A guessing tour of a minibinder on a bacterial glycosyltransferase

The target is a glycosyl transferase family 1 domain-containing protein from Bacteroidota, and the chain shown may be only one domain of it. Enzymes of this kind transfer sugar units onto other molecules.

Target sequence: MNKTILVFADWFEPGYKAGGPIRSCVHFVHQMKGEYNIYLITTDRDLNETSPYPNINVDQWIDYDKGVKVFYCSPQQLSWCHIRAQLKKINPDFIYLNSMYSRYFTIYPVLMQRLGLINSKIVLAPRGMLKESAVQFKSSKKKLFLTIFRQIRLHRKIHFHATDKTEENDVLKYFGSKVRLSLASNFPGIIKDYPGSIVKKENELSVIFIGRLHPVKNLDFLLRALQPVKGHVLLTIVGNAEDEEYTRHCKTITDEYPENIKVQFTGEIPNYNLPAIIAQHHIFALPTKGENFGHAIFESLSAGKPVVISDQTPWRNLGSIQAGWDISLQQPEKFSEVLQRFASFNQAEYNTWSYNAWQFAKGFVQKDDLKKIYNDLFS

The binder is a 69-residue minibinder with a short sheet and two helices.

Starting binder sequence: MIRYGDFAAKEEDDTFYIYKRVNGEWVLLFSVPVDNPEKLRKNIIELLKLLDLIYNFDGGFDELARSFF

Predicted complex (target, then binder):
């Protein structure tokens, strides 16, 4: 009989506006569903939405996947009494929390444990909310909250889950070296069968960029690297363009493009529609200045799309296995060179790199180390 | 009844009743039956301070998570 994990997540699919935390929870559920019976409680609407998700039965347990049930909770059901009733009914071995500041989905379960109302072990992933930049925003209220949290010893029976070394240090900074703390990176998505390569003609190339239009994602660098590339090039840019000044800067670069390069800005696209648009392109490009996991990079590789990325991500040595290129940002000419090389590929060359990209992603997912680390987290 | 801000607690028969002031009236928010009421009694003011803090944040307590992104 598998042990039971009850997951609390403020947002979950079909939502996408809370970004990476949603993807991380979805991937956790998919990867661990064979190891545990998983119940997930979430809200009935996406970040900043006033209406519930369409076509979702709210305020009831839904069969989401084999061994996985989800409860989309309306505002009317968000209460101490309802959460306590669910915890008593399910009686989970573990509670997995995914926010520091959620009243209903962190503070109430932690208080219930502290008060002896539940026996479940609590695992808490702060999801970056303890970073200095995050704490400095509205800092007096956050610091008072963290002080009271410590004073009533809410942290003493929590197993903290840090996703990288920086977050590990942040947890130690606020809660001290006596806390139970484990380091486990985010799961990548589930790998599907090789989808096959799409049609590739010599000197035709379609490139997709997925990321918010912000200097850290470095779209302007990509745009300049693409300018000297010969052949017929389509660049599709997917992402939030709320940084108006940076977006204008990027569009100015594209205004000077030669006739062989076409650019389209799509804006933000929901995560469930990304696979379809990725599938229509030959390669993915992201010369980011930094990425902890880079879900879009992995999703592109999983779709059989070679990648052209910086060396500022965990995805390294891709050129040696013909799955893409991870290049120093100090070598902008190398980016142009590899983009030109992909543009020049015939069908056979592209097929090789497409398959190798998928095979790399498959090999990454089949490593058993991360599941073992997560099993140790839930112990 | 012990009070802090818009919150109050009353102990009766090994059970703590937690109230929130709503439109000038005390409304029961939840109750906590305890095996050892002395431990909760020692911490009741801090519990009420926490509840007052998380309910009276400008713009809602849950929105603090969004400001991170």
């Amino acid at each position: 009989m598998n042990k039971t994990i009850l997951v609390f997540a403020d947002w979950f699919e079909p939502g996408y506006k809370a970004g990476g935390p949603i993807r991380s929870c979805v991937h956790f559920v998919h990867q661990m569903k064979g190891e545990y019976n998983i119940y997930l409680i979430t809200t009935d609407r996406d970040l900043n939405e006033t209406s519930p998700y369409p076509n979702i039965n709210v305020d009831q347990w839904i069969d989401y996947d084999k061994g996985v049930k989800v409860f989309y909770c309306s505002p009317q059901q968000l209460s101490w009494c309802h959460i306590r009733a669910q915890l008593k009914k399910i009686n989970p071995d573990f509670i997995y929390l995914n926010s520091m500041y959620s009243r209903y989905f962190t503070i109430y379960p932690v208080l219930m444990q502290r008060l002896g109302l539940i026996n479940s072990k609590i695992v808490l992933a702060p999801r970056g909310m303890l970073k200095e930049s995050a704490v400095q925003f509205k800092s007096s209220k956050k610091k008072l909250f963290l002080t009271i949290f410590r004073q009533i010893r809410l942290h003493r029976k929590i197993h903290f889950h840090a996703t990288d070394k920086t977050e590990e240090n942040d947890v130690l900074k606020y809660f001290g070296s006596k806390v139970r703390l484990s380091l486990a990176s985010n799961f990548p998505g589930i790998i599907k069968d090789y989808p096959g390569s799409i049609v590739k003609k010599e000197n035709e190339l379609s490139v997709i960029f997925i990321g918010r239009l912000h200097p850290v994602k470095n779209l302007d660098f990509l745009l300049r690297a693409l300018q000297p590339v010969k052949g017929h090039v389509l660049l599709t840019i997917v992402g939030n363009a709320e940084d108006e000044e940076y977006t204008r800067h990027c569009k100015t670069i594209t205004d000077e493009y030669p006739e062989n390069i076409k650019v389209q800005f799509t804006g933000e696209i929901p995560n469930y529609n990304l696979p379809a648009i990725i599938a229509q392109h030959h390669i993915f490009a992201l010369p980011t200045k930094g990425e902890n996991f880079g879900h879009a990079i992995f999703e592109s590789l999983s779709a059989g799309k070679p990648v052209v990325i910086s060396d500022q991500t965990p995805w390294r040595n891709l050129g040696s296995i013909q799955a893409g290129w991870d290049i120093s940002l100090q070598q902008p000419e190398k980016f142009s060179e590899v983009l030109q090389r992909f543009a020049s590929f015939n069908q056979a060359e592209y097929n090789t790199w497409s398959y190798n990209a998928w095979q790399f992603a498959k090999g990454f997912v089949q490593k058993d180390d991360l599941k073992k680390i997560y099993n140790d987290l839930f112990s | 009844m012990i009070r802090y801000g818009d919150f109050a607690a009353k102990e009766e028969d090994d059970t703590f009743y937690i109230y929130k002031r709503v439109n000038g009236e005390w409304v029961l928010l939840f109750s906590v039956p305890v095996d050892n009421p002395e431990k909760l009694r020692k911490n009741i003011i801090e519990l009420l301070k926490l509840l007052d803090l998380i309910y009276n944040f400008d713009g809602g307590f849950d929105e603090l998570a969004r400001s991170f992104f």

The site on the target mixes grease with positive charge. Its oily part includes W80, I107, L111, L115, F145, I148 and I152, with Y108 adding an aromatic ring that can also hydrogen bond. Around these lie R103, R114, K138, K141 and K142. A loop region with W11, L47 and N48, together with P21 and A134, meets the binder's second helix and tail.

The structures here are computed, and so is every effect on binding: a prediction model supplies them, not a laboratory test. Each mutant starts from the working design, which changes only when a mutant is predicted to bind better. Every replacement is in the binder. Try to answer each question before reading on.

Q: E46 sits in the binder's first helix and packs against the target's I152. Good or bad for predicted binding: E46V?

A: Bad, by prediction, so the working design stays as it is. V46 still touches I152, so the contact at this position doesn't explain the loss. Perhaps giving up a negative charge costs something beside such a positive surface. Nearby, L50 trades its contacts with F145 and I148 for one with I152.

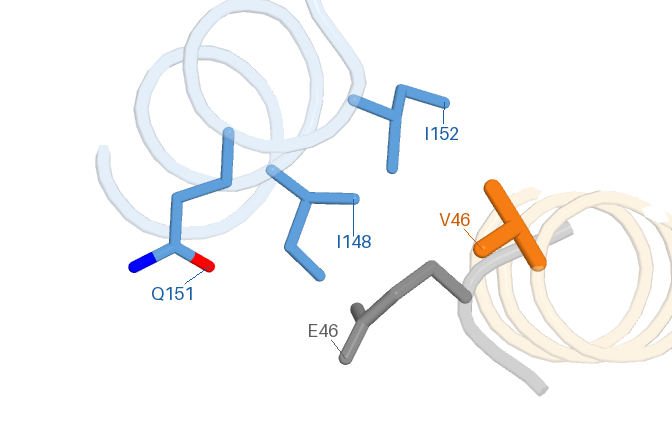
Close-up of E46V, with the old side chain in gray, the new one in orange and the target's I148, Q151 and I152 in blue. Only one of the repeated predictions is pictured each time, with dashes for its possible hydrogen bonds; the text follows the consensus of the predictions, so the two can differ.

Q: L40, also in the first helix, rests on the target's L115. Does L40Y favour predicted binding or disfavour it?

A: It disfavours it, and by a large margin in the model. The working design is unchanged. No reliable placement of Y40 emerges, so there are no new contacts to read. A likely reason is that tyrosine is bulkier and more polar than the leucine that met L115.

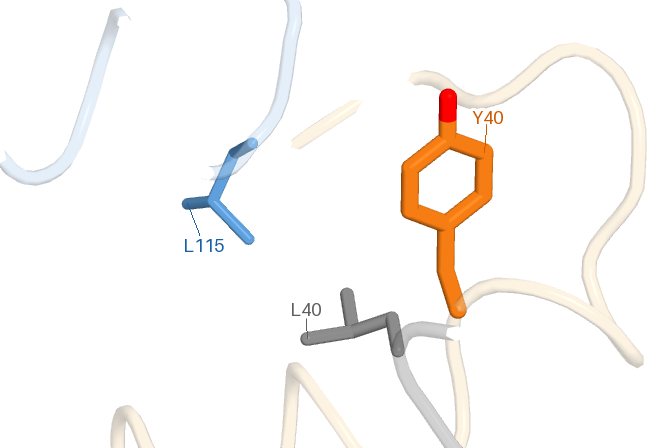
Close-up of L40Y beside the target's L115.

Q: The next mutant carries three replacements. In the first helix, I54 touches the target's R103, I107 and F145, while Y55 packs on R103 and hydrogen bonds to Y108. In the second helix, F68 covers G128, K131 and A134. Quick sanity check on I54V, Y55M and F68L together: predicted gain, loss, or wash?

A: A large predicted loss, and the working design stays. The model gives no trustworthy pose, so the blame can't be divided among the three. One plausible contribution is that methionine lacks the hydroxyl tyrosine uses for hydrogen bonding.

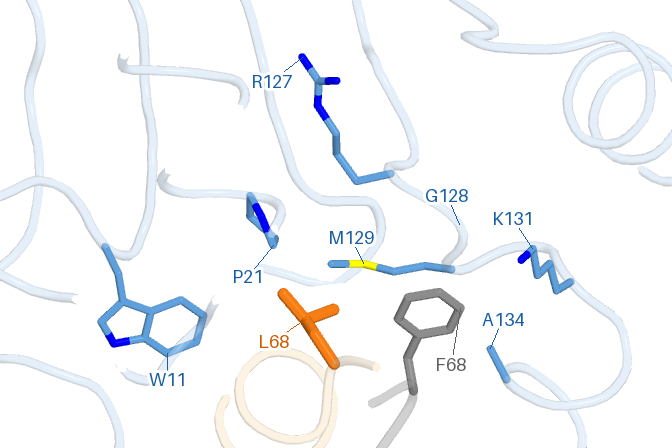
Close-up of F68L with the target's W11, P21, R127, G128, M129, K131 and A134.

Q: Here R3, on the first strand, has no lasting contact with the target. F30, on the fourth strand, packs on the target's W80, and F68 still covers G128, K131 and A134. Good or bad for predicted binding: R3K, F30K and F68E together?

A: Very bad, according to the model, and the working design is kept. Again the pose is too uncertain to show what the new residues touch. The mutant puts charged side chains where two phenylalanines had packed, which probably hurts, though the trial can't say which replacement matters most.

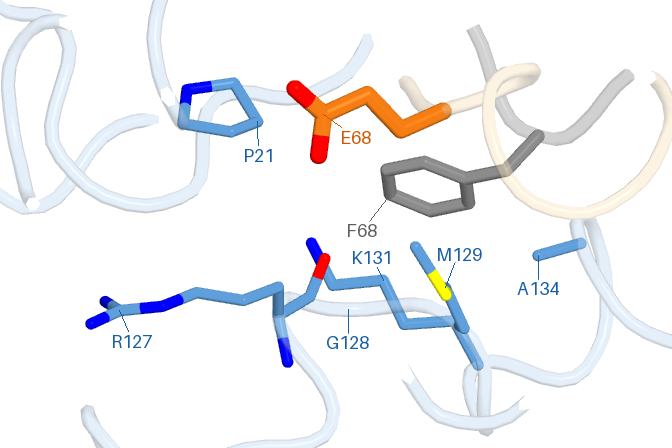
Close-up of F68E with the target's P21, R127, G128, M129, K131 and A134.

Q: Back to E46 and its contact with the target's I152, this time with a larger oily side chain. Does E46I favour predicted binding or disfavour it?

A: It disfavours it, the model predicts, and the working design carries on unchanged. The placement of I46 is unreliable, so contacts can't settle the reason. The result does fit the earlier idea that losing the negative charge has a cost.

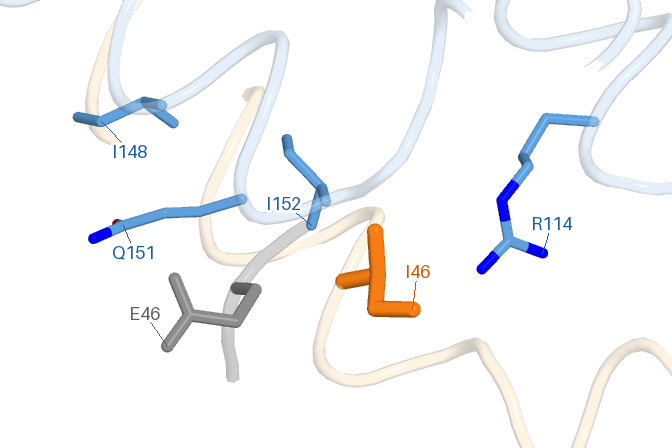
Close-up of E46I with the target's R114, I148, Q151 and I152.

Q: N43, one turn before E46 in the first helix, only brushes the target's R114. Quick sanity check on N43R: predicted gain, loss, or wash?

A: A predicted loss, so the working design stays put. R43 now sits near R114, and two positive charges repel, which is the likely reason. Elsewhere, the binder's A65 no longer packs on the target's M129, and D62 moves away from D10, a negative neighbour it was poorly matched with.

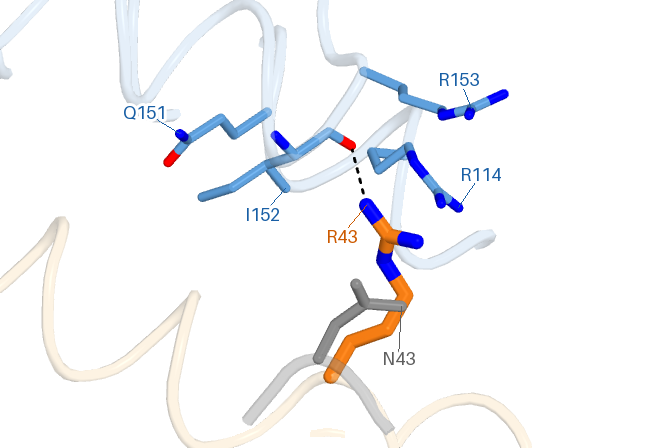
Close-up of N43R with the target's R114, Q151, I152 and R153.

Q: F57 lies in the loop between the binder's two helices and packs on the target's K141. Good or bad for predicted binding: F57W?

A: Good, by prediction, and F57W joins the working design. W57 reaches K141, K142 and F145, probably because its larger aromatic surface can cover more of this patch. The binder's D62 also gains a salt bridge with the target's R103, while L50 lets go of L111 and L64 of K138.

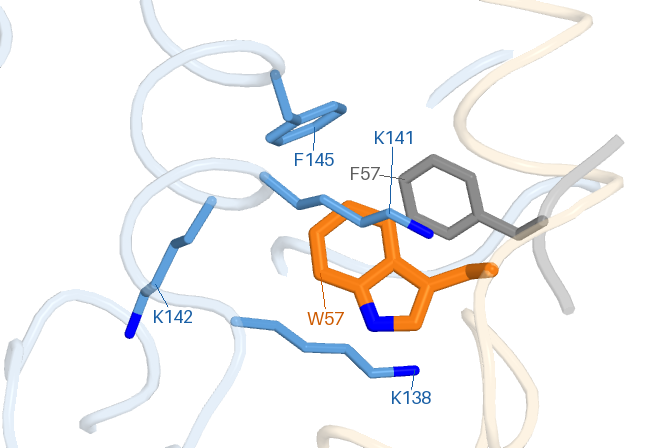
Close-up of F57W with the target's K138, K141, K142 and F145.

Q: L29, on the fourth strand, barely meets the target's Y108, and D35, in a loop, has no lasting contact. Does the pair L29D and D35P favour predicted binding or disfavour it?

A: It favours it, the model predicts, and both replacements are carried forward. D29 forms a salt bridge with R103 and a hydrogen bond to Y108, and that pairing of opposite charges is a likely source of the gain. P35 still touches nothing steadily, yet its share can't be ruled out. The whole pose shifts: I54 and Y55 leave R103, Y55 loses its hydrogen bond to Y108, and the binder's K20 ends up near R103, positive beside positive.

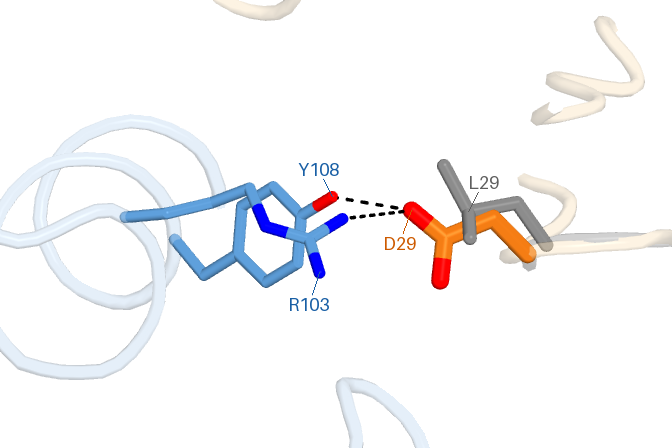
Close-up of L29D with the target's R103 and Y108.

Q: Now D29 holds its salt bridge with the target's R103 and its hydrogen bond to Y108, E46 packs on I152, and N56, near the end of the first helix, grazes K141. Quick sanity check on D29N, E46D and N56G together: predicted gain, loss, or wash?

A: A large predicted loss, and the working design is retained. N29 has no lasting contact with the target, and neither has G56, while D46 still packs on I152. Asparagine carries no charge and so can't keep the salt bridge, which may explain part of the damage. The pose shifts as well, F30 leaves Y108 and L111, and the three effects can't be separated.

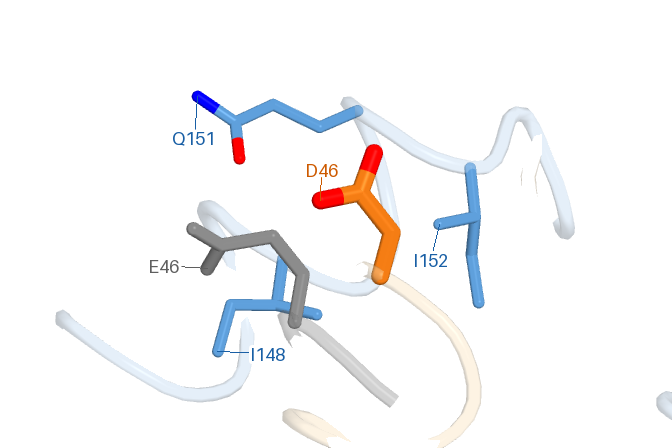
Close-up of E46D with the target's I148, Q151 and I152.

Q: F69 is the binder's last residue. It packs on the target's W11, A18, P21 and L47, and its backbone hydrogen bonds to R212. Good or bad for predicted binding: F69L?

A: Neither good nor bad; the prediction is about level, and the working design keeps F69. L69 still packs on A18, P21 and L47 but loses W11 and the backbone hydrogen bond. Both side chains are oily, which may be why the exchange costs so little.

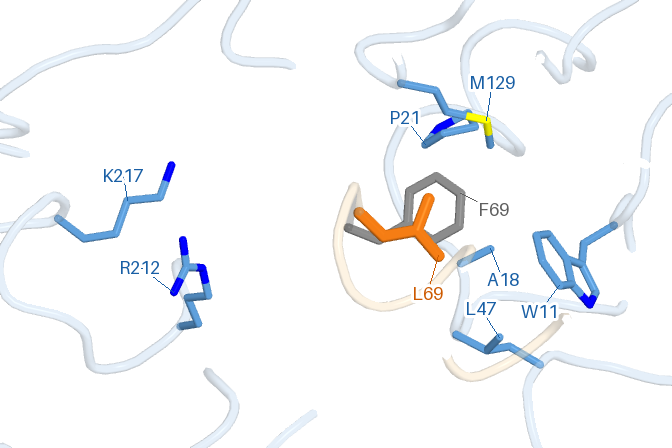
Close-up of F69L with the target's W11, A18, P21, L47, M129, R212 and K217.

Q: L47, in the middle of the first helix, packs on the target's L111 and I152. Does L47F favour predicted binding or disfavour it?

A: It disfavours it, in the model's view, so L47 remains in the working design. F47 keeps L111 but loses I152. Other contacts go too: D29 gives up its hydrogen bond to Y108, and F30 parts from Y108 and L111. The bulkier ring probably fits less well here.

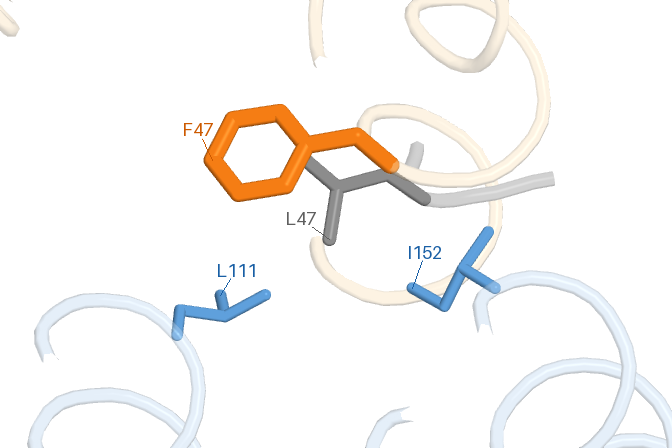
Close-up of L47F with the target's L111 and I152.

Q: Three replacements come together again. K20, on the third strand, sits near the target's R103. L53, in the first helix, packs on K141, L144 and F145. F69 has the tail contacts already described. Quick sanity check on K20E, L53I and F69L: predicted gain, loss, or wash?

A: A predicted gain, and all three enter the working design. E20 makes a salt bridge with R103, so an opposite charge replaces a matching one, a likely help. I53 keeps L144 and F145 but drops K141, and L69 keeps A18, P21 and the backbone hydrogen bond to R212. F69L alone was about level, but the trial doesn't divide the gain. There is a price too, since the binder's D58 loses a salt bridge with K141.

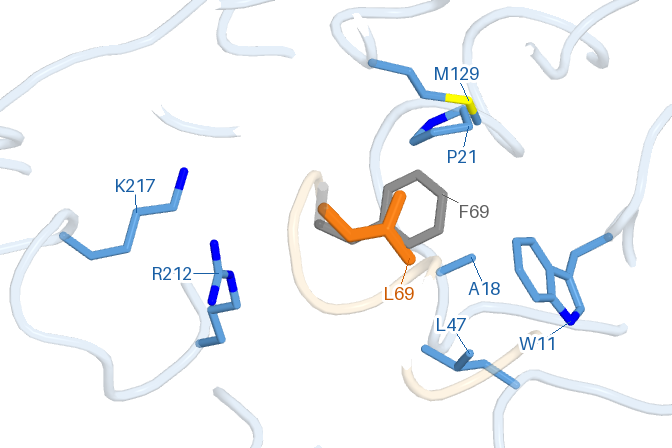
Close-up of F69L in this triple mutant, with the target's W11, A18, P21, L47, M129, R212 and K217.

Q: L64, in the second helix, packs on the target's Y101 and K142. Good or bad for predicted binding: L64R?

A: Bad, by prediction, and the working design keeps its leucine. R64 finds no steady partner on the target. Another positive charge near K142 is probably unwelcome. The binder's F68 also loses Y101, and L47 loses I152.

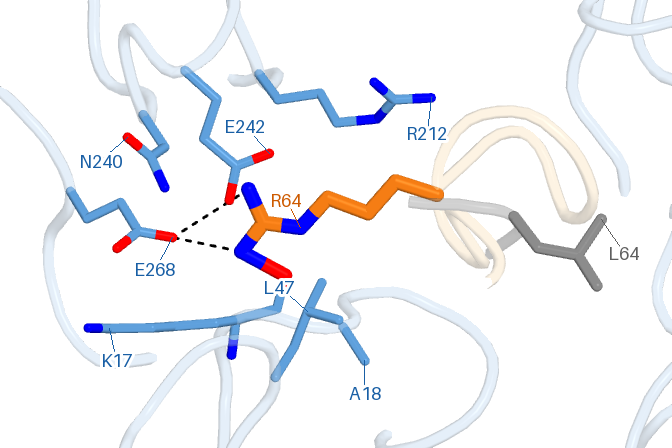
Close-up of L64R, the old binder laid onto the new pose, with the target's K17, A18, L47, R212, N240, E242 and E268.

Q: F30 now packs on the target's W80 and Y108, K49 packs on I148, and N56 only skims K141. Does the trio F30V, K49F and N56Y favour predicted binding or disfavour it?

A: It disfavours it strongly, the model predicts, and the working design is untouched. With no dependable pose, the new contacts are unknown and the three can't be told apart. Valine has no aromatic ring to set against W80 and Y108, which may be part of the cost.

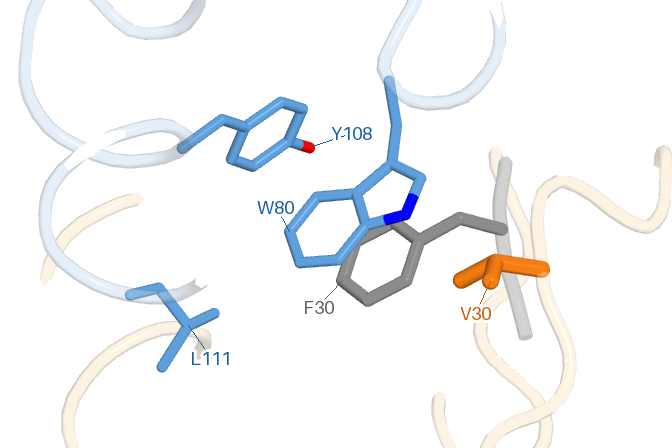
Close-up of F30V, the variant laid onto the earlier design's pose, with the target's W80, Y108 and L111.

Q: Y55 now has only a faint contact with the target's R103. D62, in the second helix, packs on L47 and N48, and its side chain hydrogen bonds to the backbone of N48. Quick sanity check on Y55W and D62S together: predicted gain, loss, or wash?

A: A predicted loss, and the working design stands. W55 does pack on R103 and Y104, but S62 only grazes W11 and loses both the packing and the hydrogen bond at N48. That missing bond may outweigh the tryptophan's contacts, although the pair was never split. F61 also shifts away from Y101 and S102.

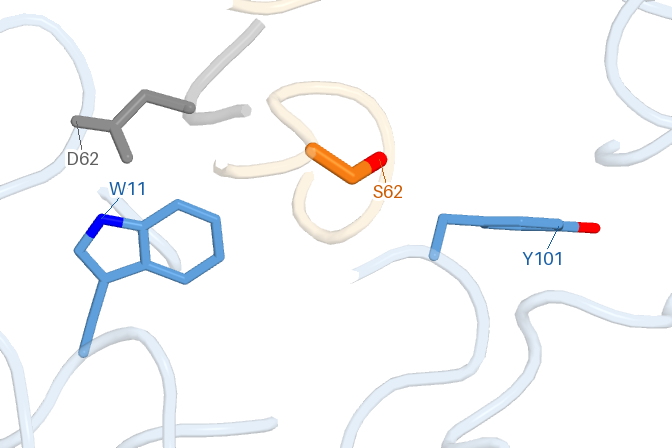
Close-up of D62S, the old binder laid onto the new pose, with the target's W11 and Y101.

That was the last mutant. The best design is therefore the working design with F57W, L29D, D35P, K20E, L53I and F69L, and it is predicted to bind far better than the start.

Final binder sequence: MIRYGDFAAKEEDDTFYIYERVNGEWVLDFSVPVPNPEKLRKNIIELLKLLDIIYNWDGGFDELARSFL

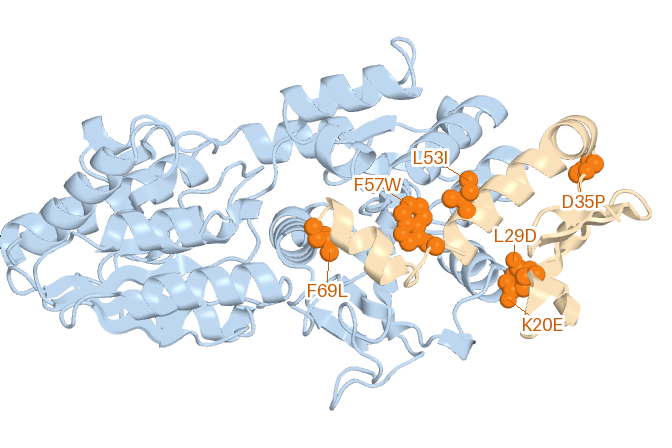
The whole final complex, with the target in pale blue, the binder in pale orange and the side chains that differ from the start as orange spheres.

What does this target want from a binder? The predictions favor an oily first helix: leucine at 40 facing L115 and at 47 facing L111 and I152, where tyrosine and phenylalanine respectively fared worse. L50, I53 and I54 extend that surface over F145. Position 46 favors glutamate over valine or isoleucine, for reasons the contacts leave open.

Near R103, the predictions favor negative side chains at 20 and 29, though both arrived with other replacements. Tryptophan at 57 suits the lysines K141 and K142, and is the one gain tested alone. Phenylalanine at 30 looks worth keeping against W80 and Y108, and so does F68 near A134, but both were changed only in groups. Leucine at 64 beats arginine, aspartate at 62 probably earns its place at N48, and the tail at 69 accepts phenylalanine or leucine.

What to avoid, on these predictions, is added positive charge near R114 or K142, and polar or charged groups where the binder packs on oily residues. Positive charge isn't banned everywhere, since the binder's R66 forms a salt bridge with the target's E242 in the final model.